Student: The target is a DUF2158 domain-containing protein from Dyadobacter sp. CECT 9275, or possibly one domain of it: MKVPNTFPRNYSNPEWCPIQIYRKGDTIVLKLNKYHVPLSPGAGNAMESEDHPILGKVILHFHPIANVVFVSLFGEVIRFNEDTCLN

The starting binder is a nanobody: QVQLQESGGGLVQAGGSLRLSCAASGSTSGIYGMGWYRQAPGKQREFVAISYIFGRRYAGSVKGRFTISRDNAKNTVYLQMNSLEPEDTAVYYCNVRRRGASYWGQGTQVTVSA

This is the structural model for those sequences.
């Protein structure tokens, strides 16, 4: 699994609210605007939520090479690029 | 139950603009998406644009010309259609989405003349 091991990590997409992935204890949490959605390991290299009453099941697929995460939400698959500043 | 009120359609010359509106009322809690589809005569209904509570998506054929926006206080979605082409002629339908439910407006005609 290519889940990041340093946190928090911030990702953006021009058409969507930015997201943050952070660790709370042993749990990885997706922050999406005001929602904080706990994630657990899913199939393959995925992390997934429980079935949220409004958001449904949210699934993250971390890209093995690029600083990219694909987020499944509302039946959409959205590519988010990590917010990075080249030092 | 969700009631939808659409407005803003009409006749416009190519290159022109129109703004569609769709207001949702009734049981509106839990709506996560509001958007637009369109159907030309003899064709299948096709996706145009949708505004989700965290993002938006456009059909490729309208990207850059159409802008979707939302007034959450009024439960209203808007579609600003610029640089209209005759191929945009269709009945435009408002679509509102909630977990397990989808609601459709009655449609509004948009006609773009050459």
């Amino acid at each position: 699994m290519k889940v990041p091991n340093t946190f928090p990590r911030n990702y953006s997409n021009p058409e969507w609210c930015p997201i943050q992935i952070y660790r709370k204890g042993d749990t990885i949490v997706l922050k999406l605007n005001k929602y904080h959605v706990p994630l657990s390991p899913g199939a393959g290299n995925a992390m997934e939520s429980e079935d949220h009453p409004i958001l449904g099941k949210v699934i993250l697929h971390f890209h093995p090479i690029a600083n990219v995460v694909f987020v499944s939400l509302f039946g959409e698959v959205i590519r988010f690029n990590e917010d990075t500043c080249l030092n | 139950q969700v009631q939808l009120q659409e407005s803003g359609g009409g006749l416009v010359q190519a290159g022109g603009s129109l703004r569609l509106s769709c207001a949702a009322s009734g049981s509106t809690s839990g709506i996560y998406g509001m958007g637009w589809y369109r159907q030309a005569p003899g064709k299948q209904r096709e996706f145009v644009a949708i505004s989700y509570i965290f993002g938006r998506r456009y059909a490729g054929s309208v990207k850059g010309r159409f802008t979707i926006s939302r007034d959450n206080a009024k439960n209203t979605v808007y579609l600003q259609m610029n640089s209209l082409e005759p191929e945009d002629t269709a009945v435009y339908y408002c679509n509102v989405r909630r977990r397990g439910a989808s609601y459709w407006g009655q449609g509004t005609q948009v006609t773009v003349s050459a």

What is the site like?

Tutor: The target's strands contribute Leu32, Tyr35 and Glu76, and its loops Glu15, Trp16, Cys17, Phe74 and the stretch from Asp51 to Gly56. The nanobody engages this mix of hydrophobic and acidic residues mainly through CDR2. Numbering is sequential along each chain, not by an antibody scheme. All structures and binding changes here are computed, not measured. Each trial alters the template, the best binder so far.

Student: Binder Phe54 lies among target Trp16, Cys17, Leu32, Asn33, Tyr35, Leu55 and Phe74, while Gly55 grazes target Glu15 and Trp16. Does Phe54→Ile + Gly55→Tyr weaken predicted binding?

Tutor: Yes, it is predicted to be weaker, with no reliable pose. Tyrosine may not fit where glycine sat, but either substitution could be responsible.

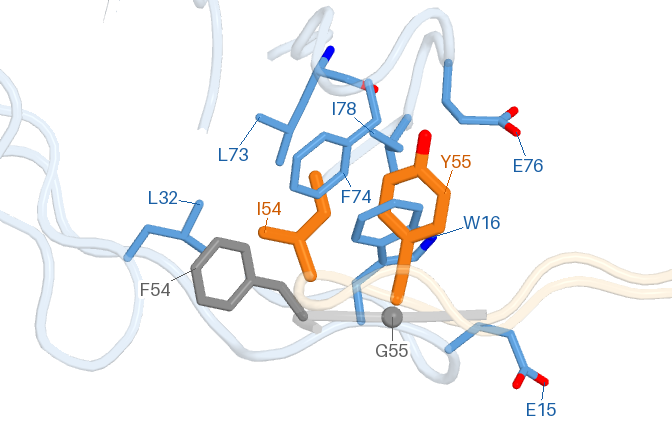
Phe54→Ile + Gly55→Tyr overlaid on the template's pose near target Glu15, Trp16, Leu32 and Phe74, with old side chains gray, new ones orange and target residues blue. Throughout, dashed lines are the polar contacts of just the one model drawn; a bond that most other predictions lack is treated as absent in the text.

Student: Binder Ile50 brushes target Glu76; Tyr52 hydrogen-bonds to it and rests against target Trp16 and Phe74. Is Ile50→Gly + Tyr52→Trp likely to strengthen binding?

Tutor: No, it probably weakens it greatly, and the placement becomes uncertain. Tryptophan lacks tyrosine's hydroxyl, and glycine may loosen the support for CDR2.

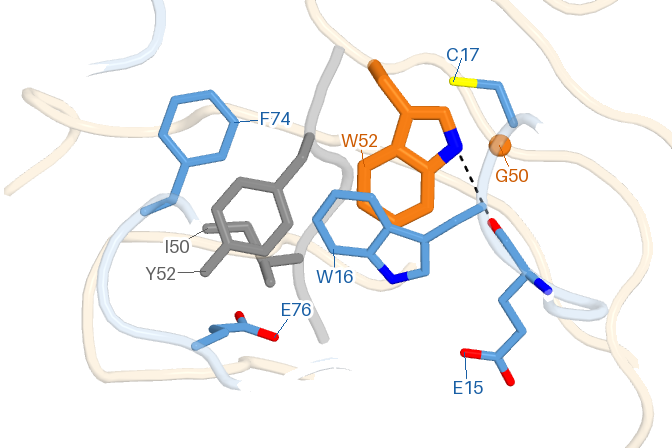
Ile50→Gly + Tyr52→Trp near target Trp16, Phe74 and Glu76.

Student: Binder Arg57 leans on target Glu76 in a salt bridge, and Tyr58 skims target Glu15. Which way, if any, would Arg57→Lys + Tyr58→Arg move predicted binding?

Tutor: Upward, so this becomes the template. Lys57 keeps the bridge and Arg58 still only skims Glu15. The contacts don't explain the gain, though extra positive charge may suit these glutamates.

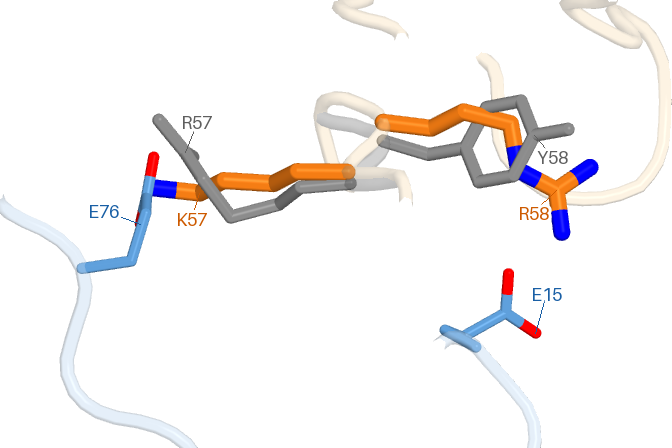
Arg57→Lys + Tyr58→Arg beside target Glu15 and Glu76.

Student: In CDR3, Arg99 forms a salt bridge with target Asp51, hydrogen-bonds to the target's His52 backbone and lies against its Ile54 and Gly56. Does Tyr52→Leu + Arg99→Phe, which also replaces the partner of target Glu76, make a weaker binder?

Tutor: Yes, far weaker in the prediction, with no dependable pose. Neither new side chain can supply the old polar bonds.

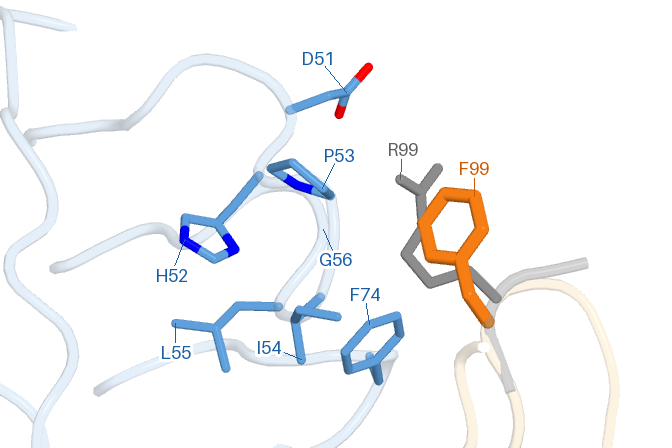
Arg99→Phe near target Asp51, His52, Ile54 and Gly56.

Student: At those same positions, is Tyr52→Leu + Arg99→Tyr likely to strengthen binding?

Tutor: No, it probably weakens it. The binder shifts: Leu52 meets target Trp16, Tyr99 meets Phe74, and binder Tyr32 and Tyr37 hydrogen-bond to the target's Glu76 and Glu15, respectively. CDR2 loses its backbone bonds to target Cys17 and Glu15, which the new contacts apparently cannot replace.

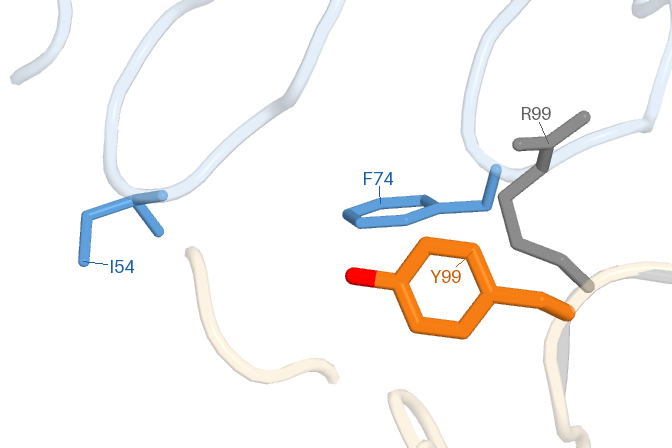
Arg99→Tyr near target Ile54 and Phe74, with the template overlaid on the variant's pose.

Student: Binder Ile53 rests on target Phe74, and Arg99 pairs with target Asp51. Where would Ile53→Glu + Arg99→Asn take predicted binding?

Tutor: Sharply downward. Glu53 gains a salt bridge to target Lys34 and a hydrogen bond to Tyr35 but leaves Phe74, while Asn99 hardly reaches target Ile54. The new polar bonds seem poor compensation for the lost packing and Asp51 bridge.

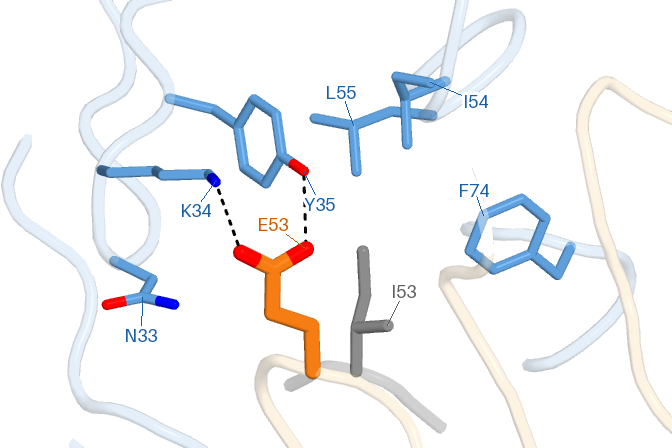
Ile53→Glu near target Lys34, Tyr35 and Phe74.

Student: Binder Arg56 holds target Glu15 through packing, a salt bridge and a backbone hydrogen bond. Does Arg56→Phe + Arg99→His weaken predicted binding?

Tutor: Yes, it comes out weaker. Phe56 keeps the packing and backbone bond, and His99 hydrogen-bonds to target Asp51, but both salt bridges disappear, which plausibly explains the drop.

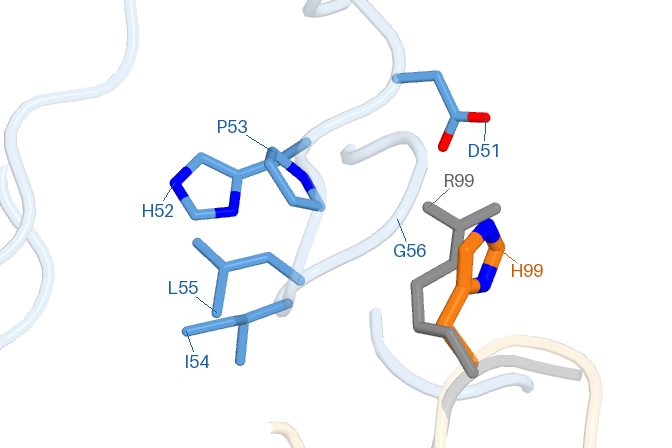
Arg99→His near target Asp51, His52 and Ile54.

Student: Is Ile53→Thr + Arg56→Asn, at the contacts with target Phe74 and Glu15, likely to strengthen binding?

Tutor: No, the predicted loss is large. Thr53 still meets Phe74, and Asn56 bonds to the target backbone at Glu15 and Trp16. However, the Glu15 salt bridge goes and Arg99 lifts off target Ile54 and Gly56, both probably costly.

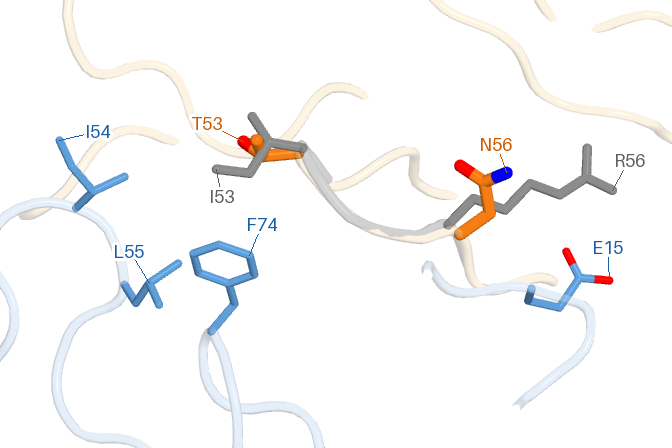
Ile53→Thr + Arg56→Asn near target Glu15, Ile54 and Phe74.

Student: Binder Gly55 sits by target Glu15 and Trp16, and Arg99 by target Asp51. In what direction, if any, would Gly55→Leu + Arg99→His move predicted binding?

Tutor: Steeply downward, with no settled pose. His99 allowed a pose earlier, so I suspect the binder's Leu55. Glycine permits backbone turns that other residues resist.

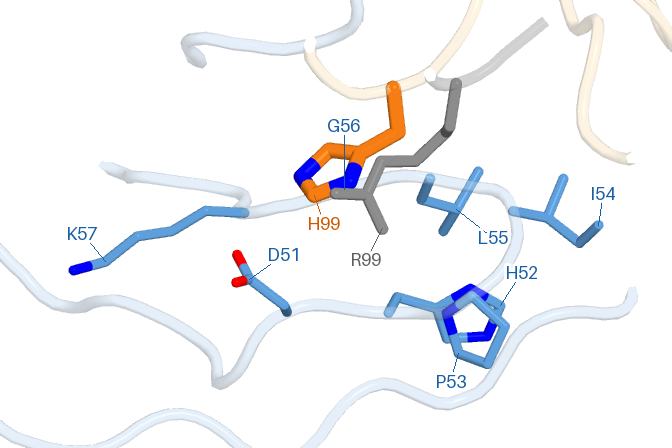
Arg99→His beside target Asp51, His52 and Gly56.

Student: Returning to the contacts with target Phe74 and Glu15, does Ile53→Val + Arg56→Tyr make a weaker binder?

Tutor: Yes, the prediction is weaker. Val53 retains Phe74, and Tyr56 retains the packing and backbone bond with Glu15, but Arg99 slips off target Ile54. Again the Glu15 salt bridge is missing, suggesting that charge matters there.

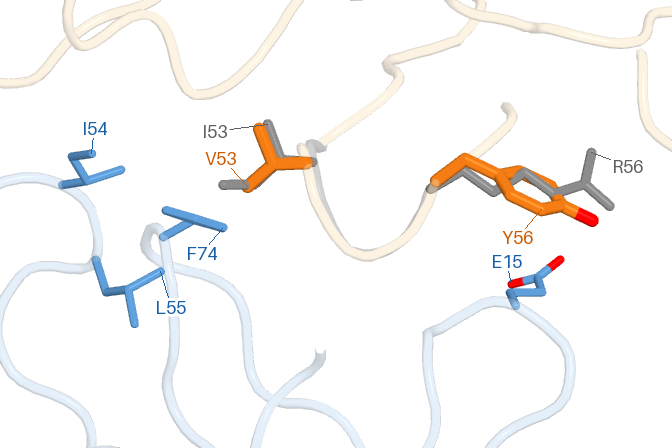
Ile53→Val + Arg56→Tyr near target Glu15, Ile54 and Phe74.

Student: Is Gly55→Met + Arg99→Tyr, beside target Trp16 and Asp51 respectively, likely to strengthen binding?

Tutor: No, it probably weakens it severely, and no convincing pose emerges. Even a flexible side chain may be too much at binder position 55, although Tyr99 could share the blame.

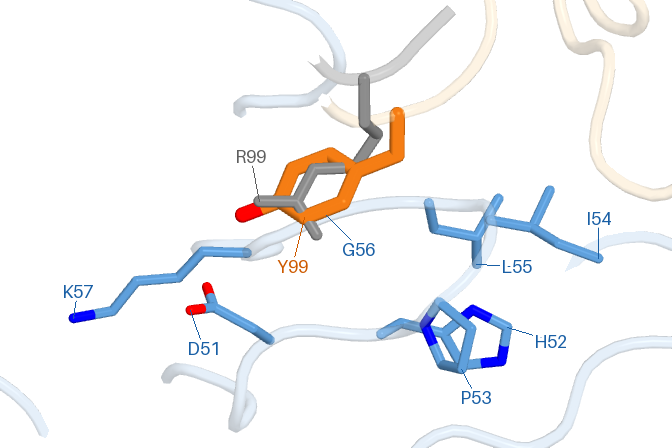
Arg99→Tyr near target Asp51, His52 and Ile54.

Student: Binder Phe54 fills the pocket around target Trp16 and Leu32, with a backbone bond to Cys17. Which way would Phe54→Asn + Arg99→Glu move predicted binding?

Tutor: Downward. Asn54 keeps that bond and touches Trp16, Cys17 and Leu32, and Ile53 gains target Tyr35. Glu99 finds no lasting partner, perhaps because target Asp51 repels it.

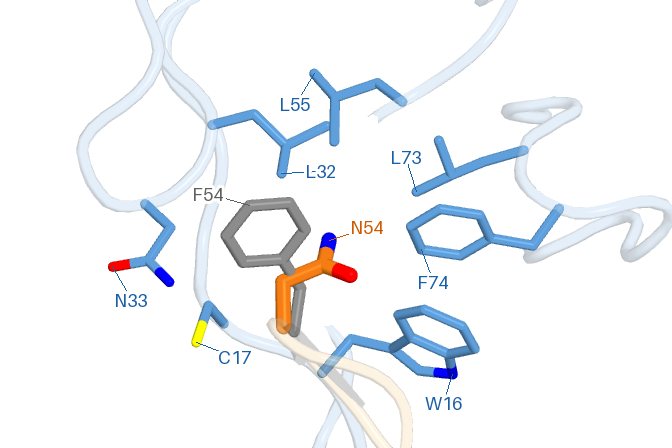
Phe54→Asn among target Trp16, Cys17, Leu32 and Phe74.

Student: In CDR1, Tyr32 lies against target Phe74, while Gly55 in CDR2 borders target Trp16. Does Tyr32→Arg + Gly55→Phe weaken predicted binding?

Tutor: Yes, greatly, and the pose is unresolved. Losing the aromatic contact may hurt, and every Gly55 replacement so far has left the placement uncertain.

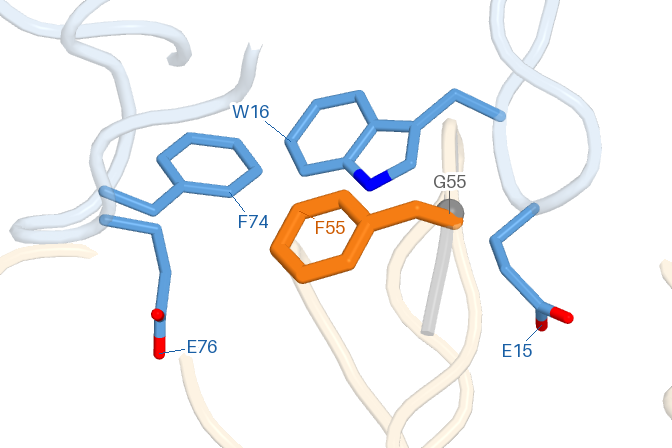
Gly55→Phe near target Glu15, Trp16 and Phe74.

Student: Is Phe54→Ser + Arg99→Asn, changing the pocket residue and the partner of target Asp51, likely to strengthen binding?

Tutor: No, it is probably neutral, and the template stays. Ser54 contacts only target Cys17, keeping the backbone bond, and Asn99 grazes target Pro53. Binder Ile53 and Lys57 gain packing on target Tyr35 and Glu76, respectively, which may compensate. Neither Phe54 nor Arg99 seems indispensable.

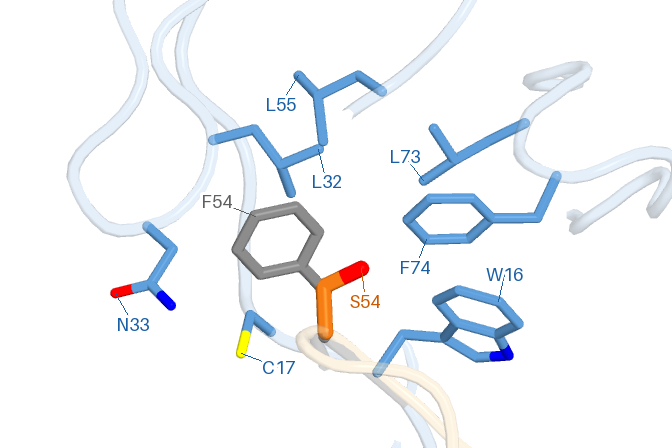
Phe54→Ser near target Trp16, Cys17 and Leu32.

Student: At the same two positions, where would Phe54→Ala + Arg99→Leu take predicted binding?

Tutor: Upward, giving a new template. Ala54 keeps the backbone bond and touches target Trp16, Cys17 and Leu32. Leu99 settles on target Ile54, Leu55 and Gly56, and binder Lys57 packs against target Glu76. Hydrophobic contact may outweigh the lost Asp51 bridge, but the two substitutions can't be separated.

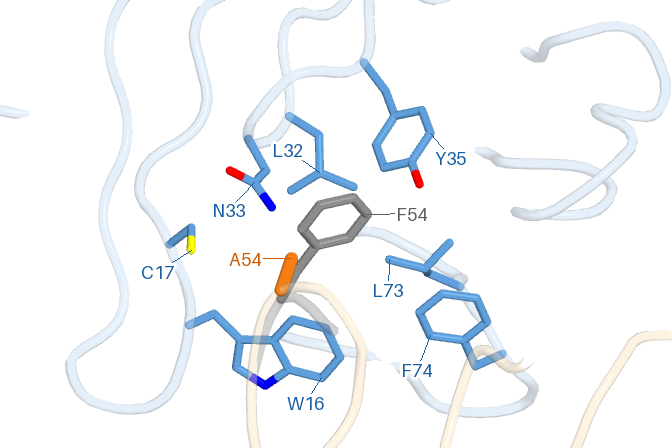
Phe54→Ala among target Trp16, Cys17, Leu32 and Tyr35.

Student: Binder Tyr32 still touches target Phe74, and Arg56 still bridges to target Glu15. Does Tyr32→Trp + Arg56→His make a weaker binder?

Tutor: Yes, much weaker in the prediction, with no trustworthy pose. Mostly uncharged histidine is a poor stand-in for arginine, and tryptophan may crowd the interface.

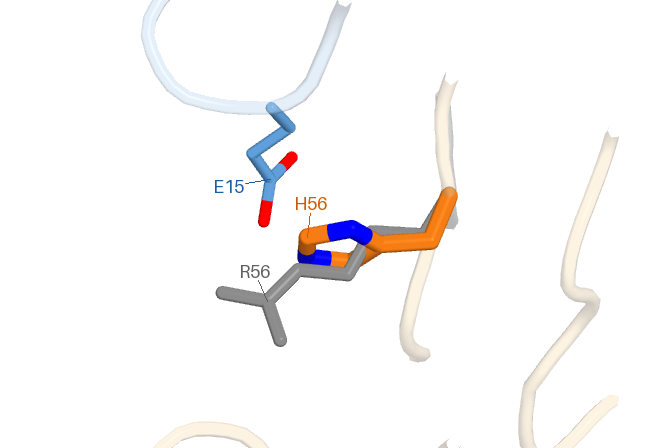
Arg56→His beside target Glu15.

Student: Binder Gly30 just reaches target Ile54, and Ala54 touches target Trp16, Cys17 and Leu32. Is Gly30→Asn + Ala54→Val likely to strengthen binding?

Tutor: Yes, likely, and both substitutions enter the template. Asn30 remains peripheral, while Val54 keeps alanine's contacts and adds target Tyr35 and Phe74. A better-filled pocket is a plausible reason, though Asn30 may contribute.

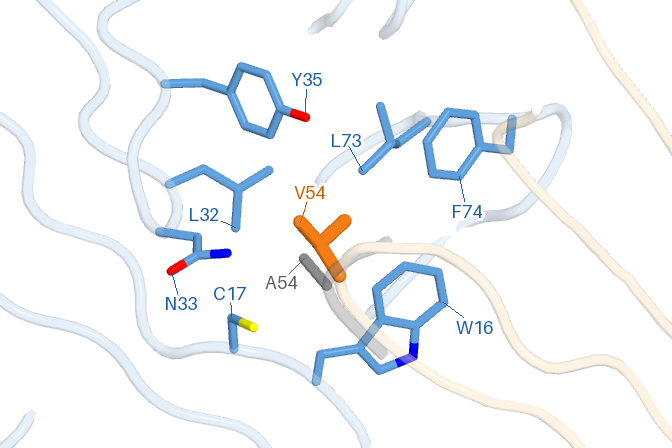
Ala54→Val among target Trp16, Leu32, Tyr35 and Phe74.

Student: Binder Tyr52 contacts target Trp16, Phe74 and Glu76, and Leu99 covers target Ile54 through Gly56. In what direction, if any, would Tyr52→Ile + Leu99→Ile move predicted binding?

Tutor: Far downward, without a credible pose. Losing tyrosine's ring and hydroxyl fits the earlier declines at position 52, though the different branching at 99 may also matter.

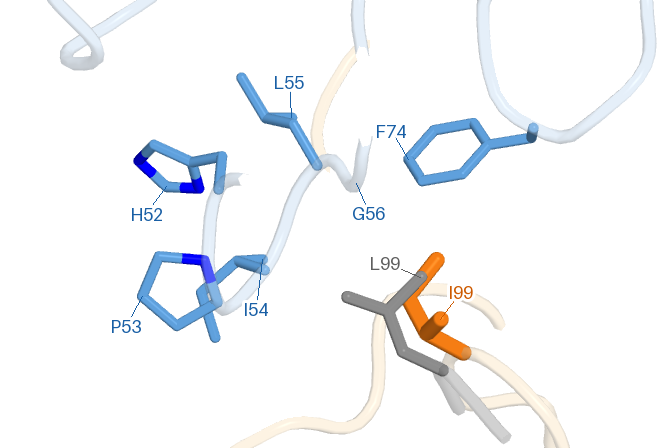
Leu99→Ile near target Ile54, Leu55 and Gly56.

Student: Which design is best overall?

Tutor: The one carrying Gly30→Asn + Phe54→Val + Arg57→Lys + Tyr58→Arg + Arg99→Leu. It is predicted to bind far better than the start, with moderate confidence in the interface. Its sequence is: QVQLQESGGGLVQAGGSLRLSCAASGSTSNIYGMGWYRQAPGKQREFVAISYIVGRKRAGSVKGRFTISRDNAKNTVYLQMNSLEPEDTAVYYCNVRRLGASYWGQGTQVTVSA

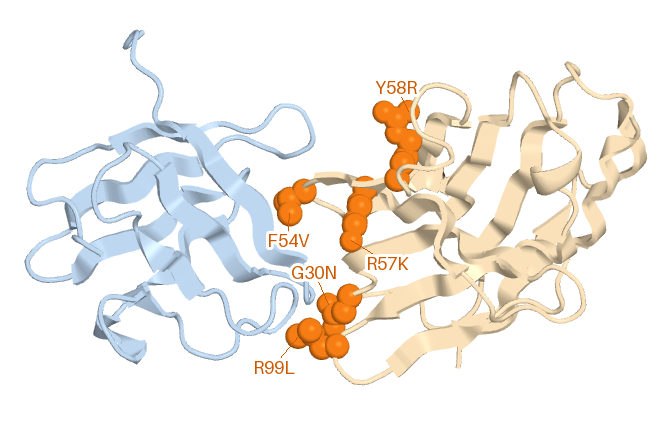
The whole final complex, with the target pale blue, the binder pale orange and side chains that differ from the start as orange spheres.

Student: What does this target want from a binder?

Tutor: The predictions favor a CDR2 that bonds backbone to backbone with target Cys17 and Glu15, through binder positions 54 and 56. They favor a compact hydrophobic residue such as valine at 54, Tyr52 against target Trp16, Phe74 and Glu76, and Tyr32 and Ile53 on target Phe74. Positive side chains suit the glutamates: Arg56 for target Glu15 and Lys57 for target Glu76. At binder position 99, leucine suits the target's Ile54 to Gly56 loop.

They disfavor replacing the binder's Gly55, Tyr52 or Tyr32, removing the charge at 56, polar residues at 53, and aromatic or acidic residues at 99. Because substitutions always come in pairs here, each single-position preference remains an inference.